# Mutating an antibody Fv against a Polyporaceae cupredoxin

The target is a cupredoxin from the fungal family Polyporaceae.

Target sequence: MLGMRVAAAFSTLASAAVAIAQSNTIINVGEISGEPTFWFDPPHVKVTEVNSTVTFVFRKPGNHTVAQSSYAKPCEPLDGGFNSGFFFVDSSSGTGTWNLTITDVNTPIWFYCAQQISEVHCELGMVGVINPPATGDAFDQFVYRANAATTVVYPSTALTGIGAFATAAVGPQ

The binder is an antibody Fv with these starting chains: VH: QVQLQETGGGLVQPGASMKLSCKASGFSFEHVFIYWVRQRPGQGLEWVAWIYPKIDSMDYNDKVKGRATITRDTSSNTAYLQMSSLTSEDTAVYYCARLHRMDLYWGQGTTVTVSS VL: DIVLTQTPLTLPVSPGQRATISCRASQSLLYDGDNYLQWYQQKPGQPPKLLVYWASKLQSGVPARFSGSGSGTDFTLTIHPVEPEDFATYFCQQEFTPNVTFGGGTKLEIK

In silico complex, binder last:
């Protein structure tokens, strides 16, 4: 995909300004490779341009959220963090979506599923990150911390988080 | 009821290979870190390898890199440790363990003896 | 890998006395208010048993005579009073990263 600095080379060679396209990245909720499971797919993504979007898609059976956490406490809400709300998918439901606009592309945005009825999704590794740190295995360490968590907290729905916001809670596509 | 059962230990000649199995039940095998940890006679504990089965992510202790392979079969909830070029330094009890809430839950271990 | 150094290697004590075991980490295990250091007890022929997690939190079912303290790089397990069933080997263990490591162990022996 050449929507970034390569595209800018075509448009403004005579100017110091480079027009870089905003992007939309899809994260599937509650599946991996099309199979229902307690996971985000992909679980980590890179977003380089401010006001790009991440769209969370809820299409496999389950009941999930996307809530913001800190790196240190994967299964607890970040103070001032976002939460999409729960979206329940069953055999008769349509697809749900939640659109998150990224406003800080320089700080990692960590997130988790807060579902803990029947299974504790976060402790099973249902976590993710937007713009993981460049150092090594940061996502694997985040999953490890989630596995080790002793507390999982349901936050209230919140559309504005740290470094990102949504204009609506999760809902039908 | 969480259970981890190691098998595959026994007497092995130097230079040979071994394959250990860890059969798991009572927890979500795919979604937890599974470890192999060994203990040489009269010695401390030493991690050998870990695997996170959901995404087949793994790492190895530097002492065994290049001759150890950790794998999983999610259909049978089983983790495996295969090691080659065994020496007397590999004689140990090999424990399988899984991480849950800061607790490594340990199996009973399987003993590997590399006779010289 | 994070190196954990335990002292002493062997600790002779009499029942009823206080036992103090130290563990030093090669880097800080403190992150966001939590110390990622555990203490395990191991008796011959048995797998290790968790006593203390996050430096100072007592695992369920472990007697109150066990306690953990310390922060950053320096940690202590205290047993007071020592009971006859406490003669065993004790390990510190870190979970700061998935590449867990263990201290060399301290054998608590009857004096």

The site combines helical residues (E123, L124 and much of D140 to A148) with loop residues, including T37 to W39, A72, K73 and T150. Numbering is sequential along each chain. Antibody residues carry a VH or VL label, and unlabelled residues are the target's.

All structures and binding changes here come from calculation, not experiment. Each variant is compared with the parent, the best design up to that point.

## VH R101P

VH R101P sharply reduces predicted binding. In CDR-H3, the arginine forms a salt bridge with E123, packs against T150 and makes a backbone hydrogen bond with N147. The variant has no reliable pose. Proline lacks a backbone NH and restricts the loop, either of which could be responsible.

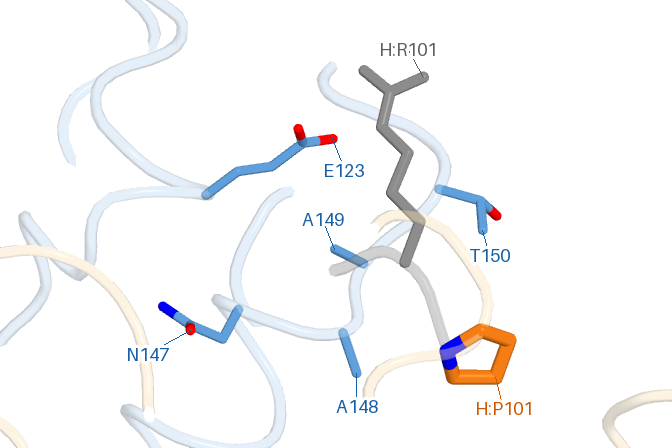
VH R101P is overlaid on the parent's pose near E123, N147 and T150, with the old side chain gray, the new one orange and target residues blue. Dashes in these pictures mark polar contacts in a single prediction; the text follows the consensus of the predictions, so the two can differ.

## VL D34F and T97S

With VL D34F and T97S, predicted affinity is far lower. Phenylalanine cannot replace the aspartate's salt bridge to K73, while VL T97 only grazes Q141 and Y144. No dependable complex emerges, so the cause stays uncertain.

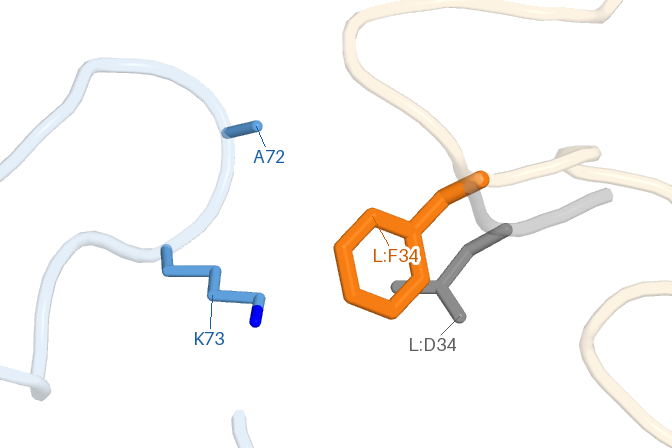
VL D34F is shown beside A72 and K73.

## VH Y52F

VH Y52F improves predicted binding and becomes the parent. This CDR-H2 ring still packs against W39 and V143, but loses its hydrogen bond to the L124 backbone. In such hydrophobic surroundings, the hydroxyl may cost more to strip of water than its bond repays.

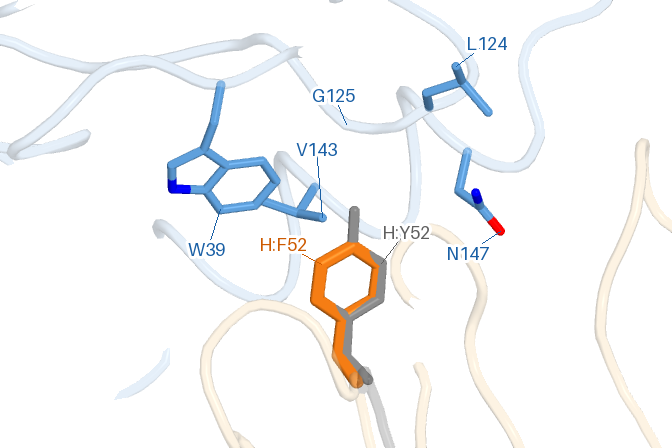
VH Y52F is shown among W39, L124 and V143.

## VH F33L and K54N

Together, VH F33L and K54N score far below the parent. The phenylalanine lies against V143, Y144 and N147, and the lysine touches I32 and W39 while hydrogen bonding to T37. The smaller replacements may not reach these partners, but the pose is too uncertain to tell.

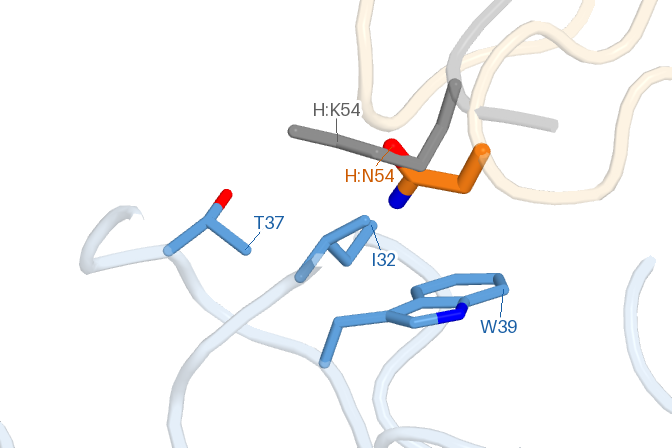
VH K54N is shown near I32, T37 and W39.

## VH F52W

The calculation strongly disfavors VH F52W and cannot place the variant with confidence. The space beside W39 and V143 accepts a six-membered ring, but is probably too tight for tryptophan's fused pair.

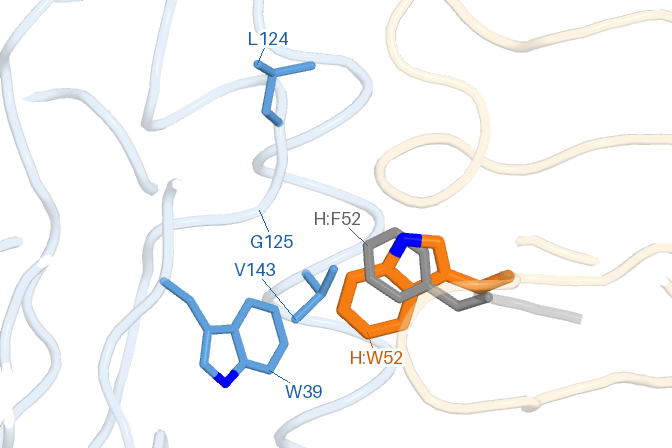
VH F52W is shown among W39, L124 and V143.

## VH F29I, VH K54Q and VL Y31D

VH F29I, VH K54Q and VL Y31D make the modelled interaction much stronger, and all are carried forward. VL D31 pairs its negative charge with R145, replacing the tyrosine's packing and hydrogen bond. VH Q54 keeps contact with W39 but releases I32 and T37. VH position 29 has no steady target contact with either residue.

Elsewhere, VH M102 gains a backbone hydrogen bond with A148, and VL Y53 and W54 engage T150, while VH H31 loses its bond to L124. The gain cannot be assigned to any one mutation.

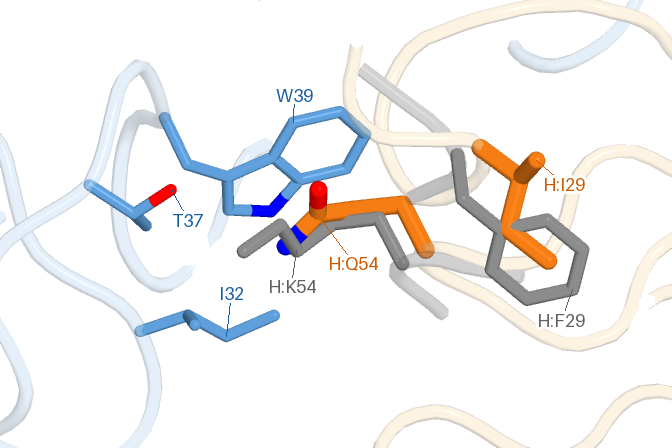
VH K54Q and F29I are shown with I32, T37 and W39.

## VH F52Y, VH M102D and VL D34E

Predicted binding falls with VH F52Y, VH M102D and VL D34E. The tyrosine regains its bond to L124, and the glutamate preserves the K73 salt bridge. VH D102 keeps the backbone bond with A148 but loses methionine's packing on A148 and T150. That loss and the returning hydroxyl may both contribute.

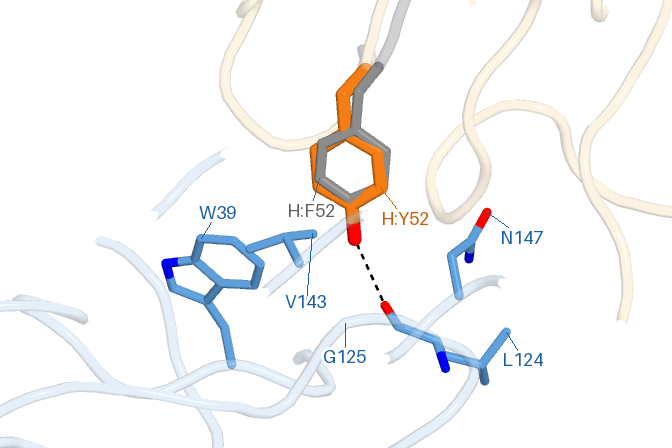
VH F52Y is shown beside W39, L124 and V143.

## VH V32H

VH V32H raises predicted affinity and joins the parent. The CDR-H1 valine hardly reaches N147, whereas histidine packs against L124. VH R101 also recovers its backbone bond with N147, suggesting that the larger side chain helps seat the neighboring loop.

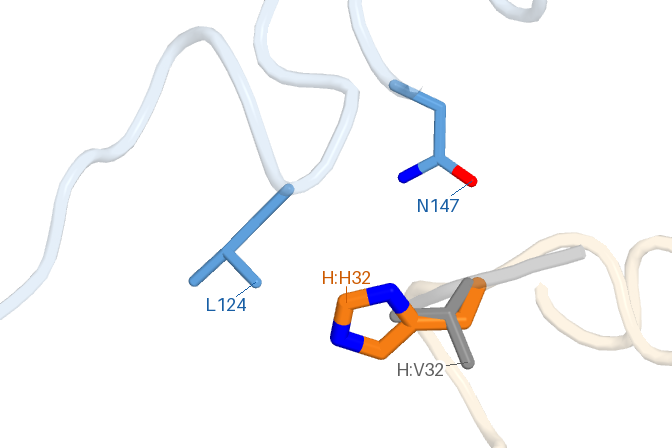
VH V32H is shown with L124 and N147.

## VH M102Q

The modelled interaction becomes much weaker with VH M102Q. Glutamine hydrogen bonds to the A148 backbone, but the backbone-to-backbone bond and the packing on A148 and T150 disappear. VH R101 and VL Y53 also lose contacts with T150. As the aspartate variant suggested, this spot seems to prefer a nonpolar side chain.

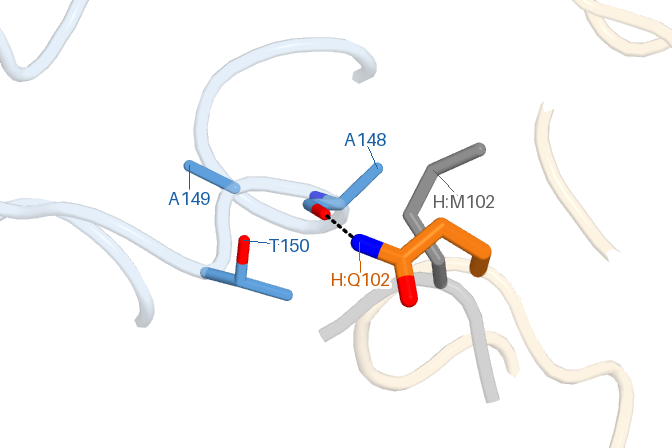
VH M102Q is shown beside A148, A149 and T150.

## VH I29F, VH H32V and VL D31Y

Reverting through VH I29F, VH H32V and VL D31Y greatly reduces predicted binding. The valine gives up L124, and the tyrosine trades the R145 salt bridge for packing on Y71, A72 and R145. VH F29 makes no lasting contact, and VH M102 loses its backbone bond with A148. Undoing the histidine's benefit probably explains part of the drop.

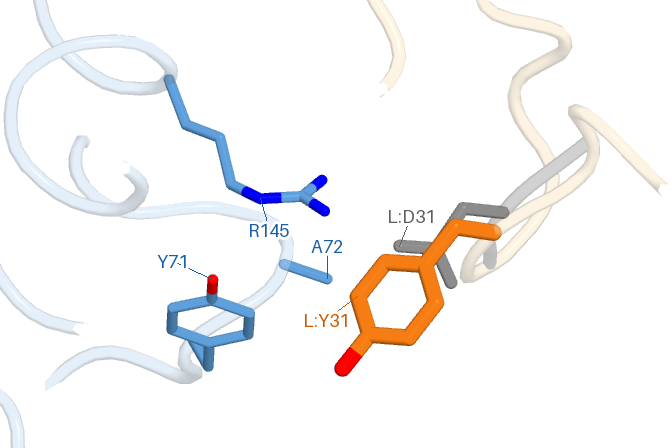
VL D31Y is shown near Y71, A72 and R145.

## VH R101Q and VL E95M

The pair VH R101Q and VL E95M scores above the parent and replaces it. Glutamine turns the E123 salt bridge into a hydrogen bond, retaining the packing and the backbone bond with N147. VL position 95 bonds to Y144 through its backbone before and after.

The VH 101 bond to T150 and the VL D34 salt bridge to K73 are lost, so contacts do not explain the gain. Removing charges may make the interface cheaper to bury.

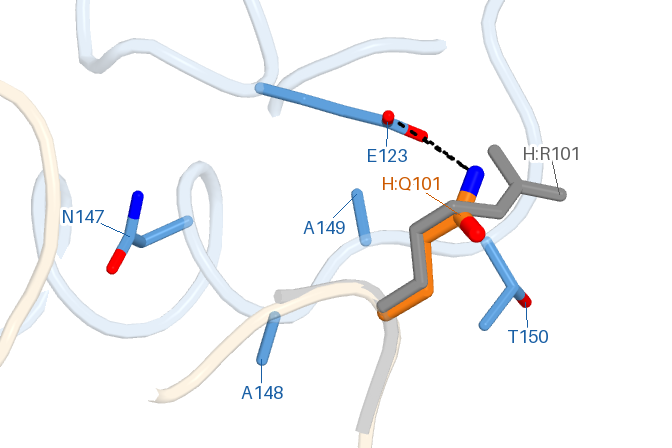
VH R101Q is shown with E123, N147 and T150.

## VL Y36W

VL Y36W leaves predicted binding essentially unchanged, and the parent stays. Tyrosine only brushes A72 and R145, while tryptophan packs on R145 and A148, and the VL D34 salt bridge returns. Added contact does not guarantee a predicted gain.

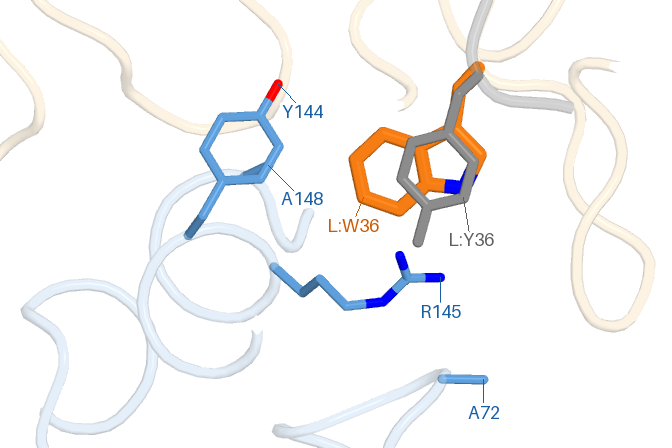
VL Y36W is shown near A72, R145 and A148.

## VL D31Y

On its own, VL D31Y scores about level with the parent and is not kept. Packing on A72 and R145 replaces the R145 salt bridge, and VL D34 again pairs with K73. Either residue serves here, which suggests that the earlier swings involving this position owed more to the accompanying VH mutations.

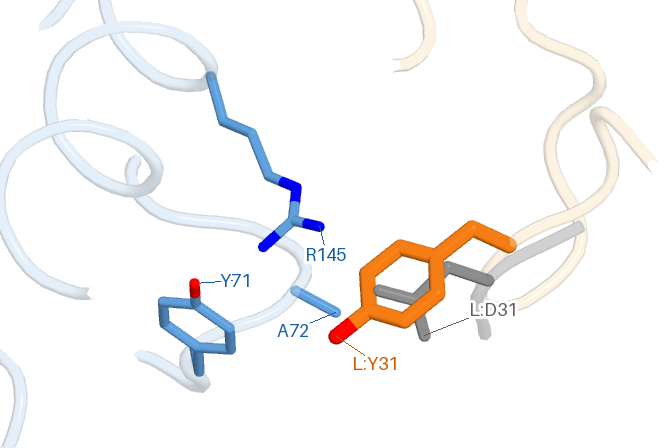
VL D31Y is shown beside Y71, A72 and R145.

## VH Q54A and VL Y36M

Predicted affinity is lower with VH Q54A and VL Y36M. Alanine loses W39 and scarcely meets I32, while methionine finds no steady partner. Packing by VH M102 on A148 and by VL Y53 on T150 also goes, which may outweigh new hydrogen bonds from VH H31.

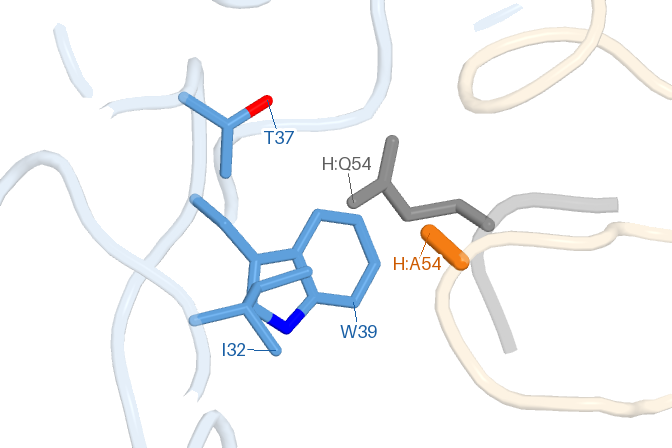
VH Q54A is shown with I32, T37 and W39.

## VH Y35N and L99E

VH Y35N and L99E weaken the modelled interaction. Asparagine loses a marginal contact with Y144. Leucine packs against Y144, N147 and A148, but glutamate retains only Y144, and VH F33 loses its backbone bond to N147. A carboxylate probably fits poorly against this uncharged patch.

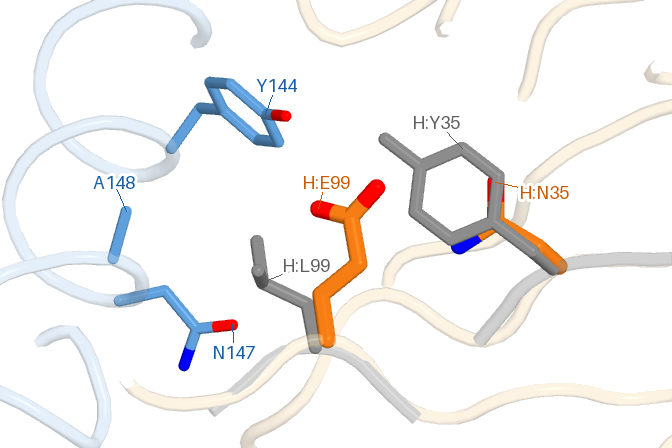
VH L99E and Y35N are shown near Y144, N147 and A148.

## VH L99I

VH L99I makes little difference to predicted binding, so leucine stays. Isoleucine holds Y144 and A148 but not N147, and VH Q101 loses its E123 packing and N147 bond. The position appears to tolerate either hydrophobic shape.

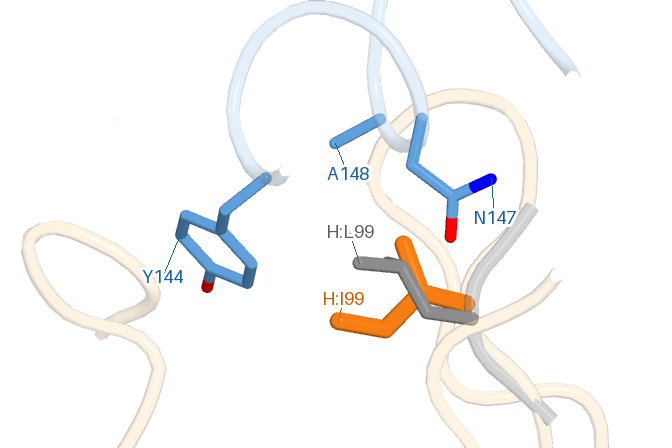
VH L99I is shown beside Y144, N147 and A148.

## VH F33I, VH S57L and VL V100W

The calculation disfavors VH F33I, VH S57L and VL V100W together. Isoleucine loses the V143 packing and the backbone bond to N147. Leucine packs on D140 where serine offered a hydrogen bond, a likely mismatch for an acidic partner. Tryptophan turns a faint contact with Y144 into a hydrogen bond, apparently too little to compensate.

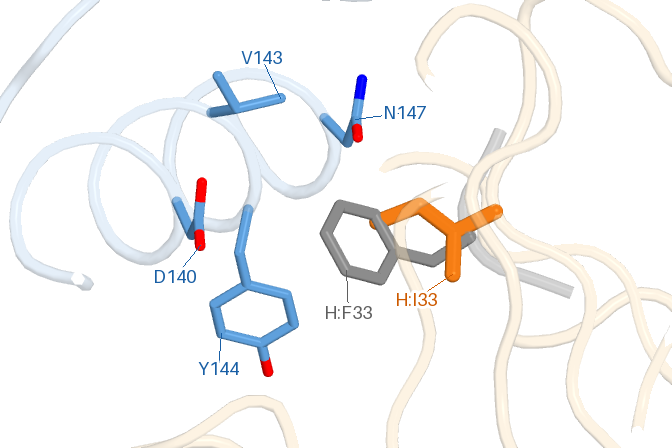
VH F33I is shown with D140, V143, Y144 and N147.

## The resulting design

The best design carries VH F29I, V32H, Y52F, K54Q and R101Q with VL Y31D and E95M. Its predicted binding is far stronger than that of the starting Fv, and its interface is modelled with confidence.

Final sequences: VH: QVQLQETGGGLVQPGASMKLSCKASGFSIEHHFIYWVRQRPGQGLEWVAWIFPQIDSMDYNDKVKGRATITRDTSSNTAYLQMSSLTSEDTAVYYCARLHQMDLYWGQGTTVTVSS VL: DIVLTQTPLTLPVSPGQRATISCRASQSLLDDGDNYLQWYQQKPGQPPKLLVYWASKLQSGVPARFSGSGSGTDFTLTIHPVEPEDFATYFCQQMFTPNVTFGGGTKLEIK

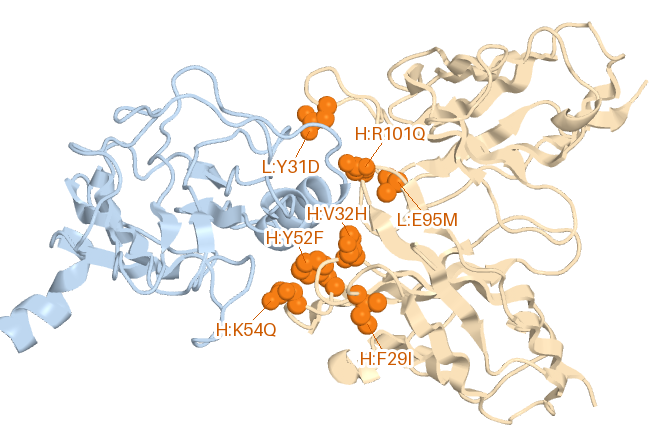
The final complex shows the target in pale blue, the Fv in pale orange and the mutated side chains as orange spheres.

## What this target wants

The predictions favor hydrophobic cover from W39 and V143 through Y144, A148 and T150: phenylalanine at VH 52, leucine or isoleucine at VH 99, and methionine at VH 102. Phenylalanine is also the best-supported choice at VH 33, although its replacements come only in combinations. Histidine is favored over valine at VH 32, near L124.

Backbone hydrogen bonds to N147, A148 and Y144 hold the modelled loops in place. Around them, the best design uses serine at VH 57 for D140, a long side chain at VH 54 for W39, and VL Y53 and W54 for T150. Salt bridges appear optional, since glutamine at VH 101 suffices for E123, and either aspartate or tyrosine at VL 31 suits R145.

The calculations argue against proline at VH 101, tryptophan at VH 52 and polar replacements at VH 102. Less directly, they caution against a charge at VH 99 and against shortening VH 33 or 54.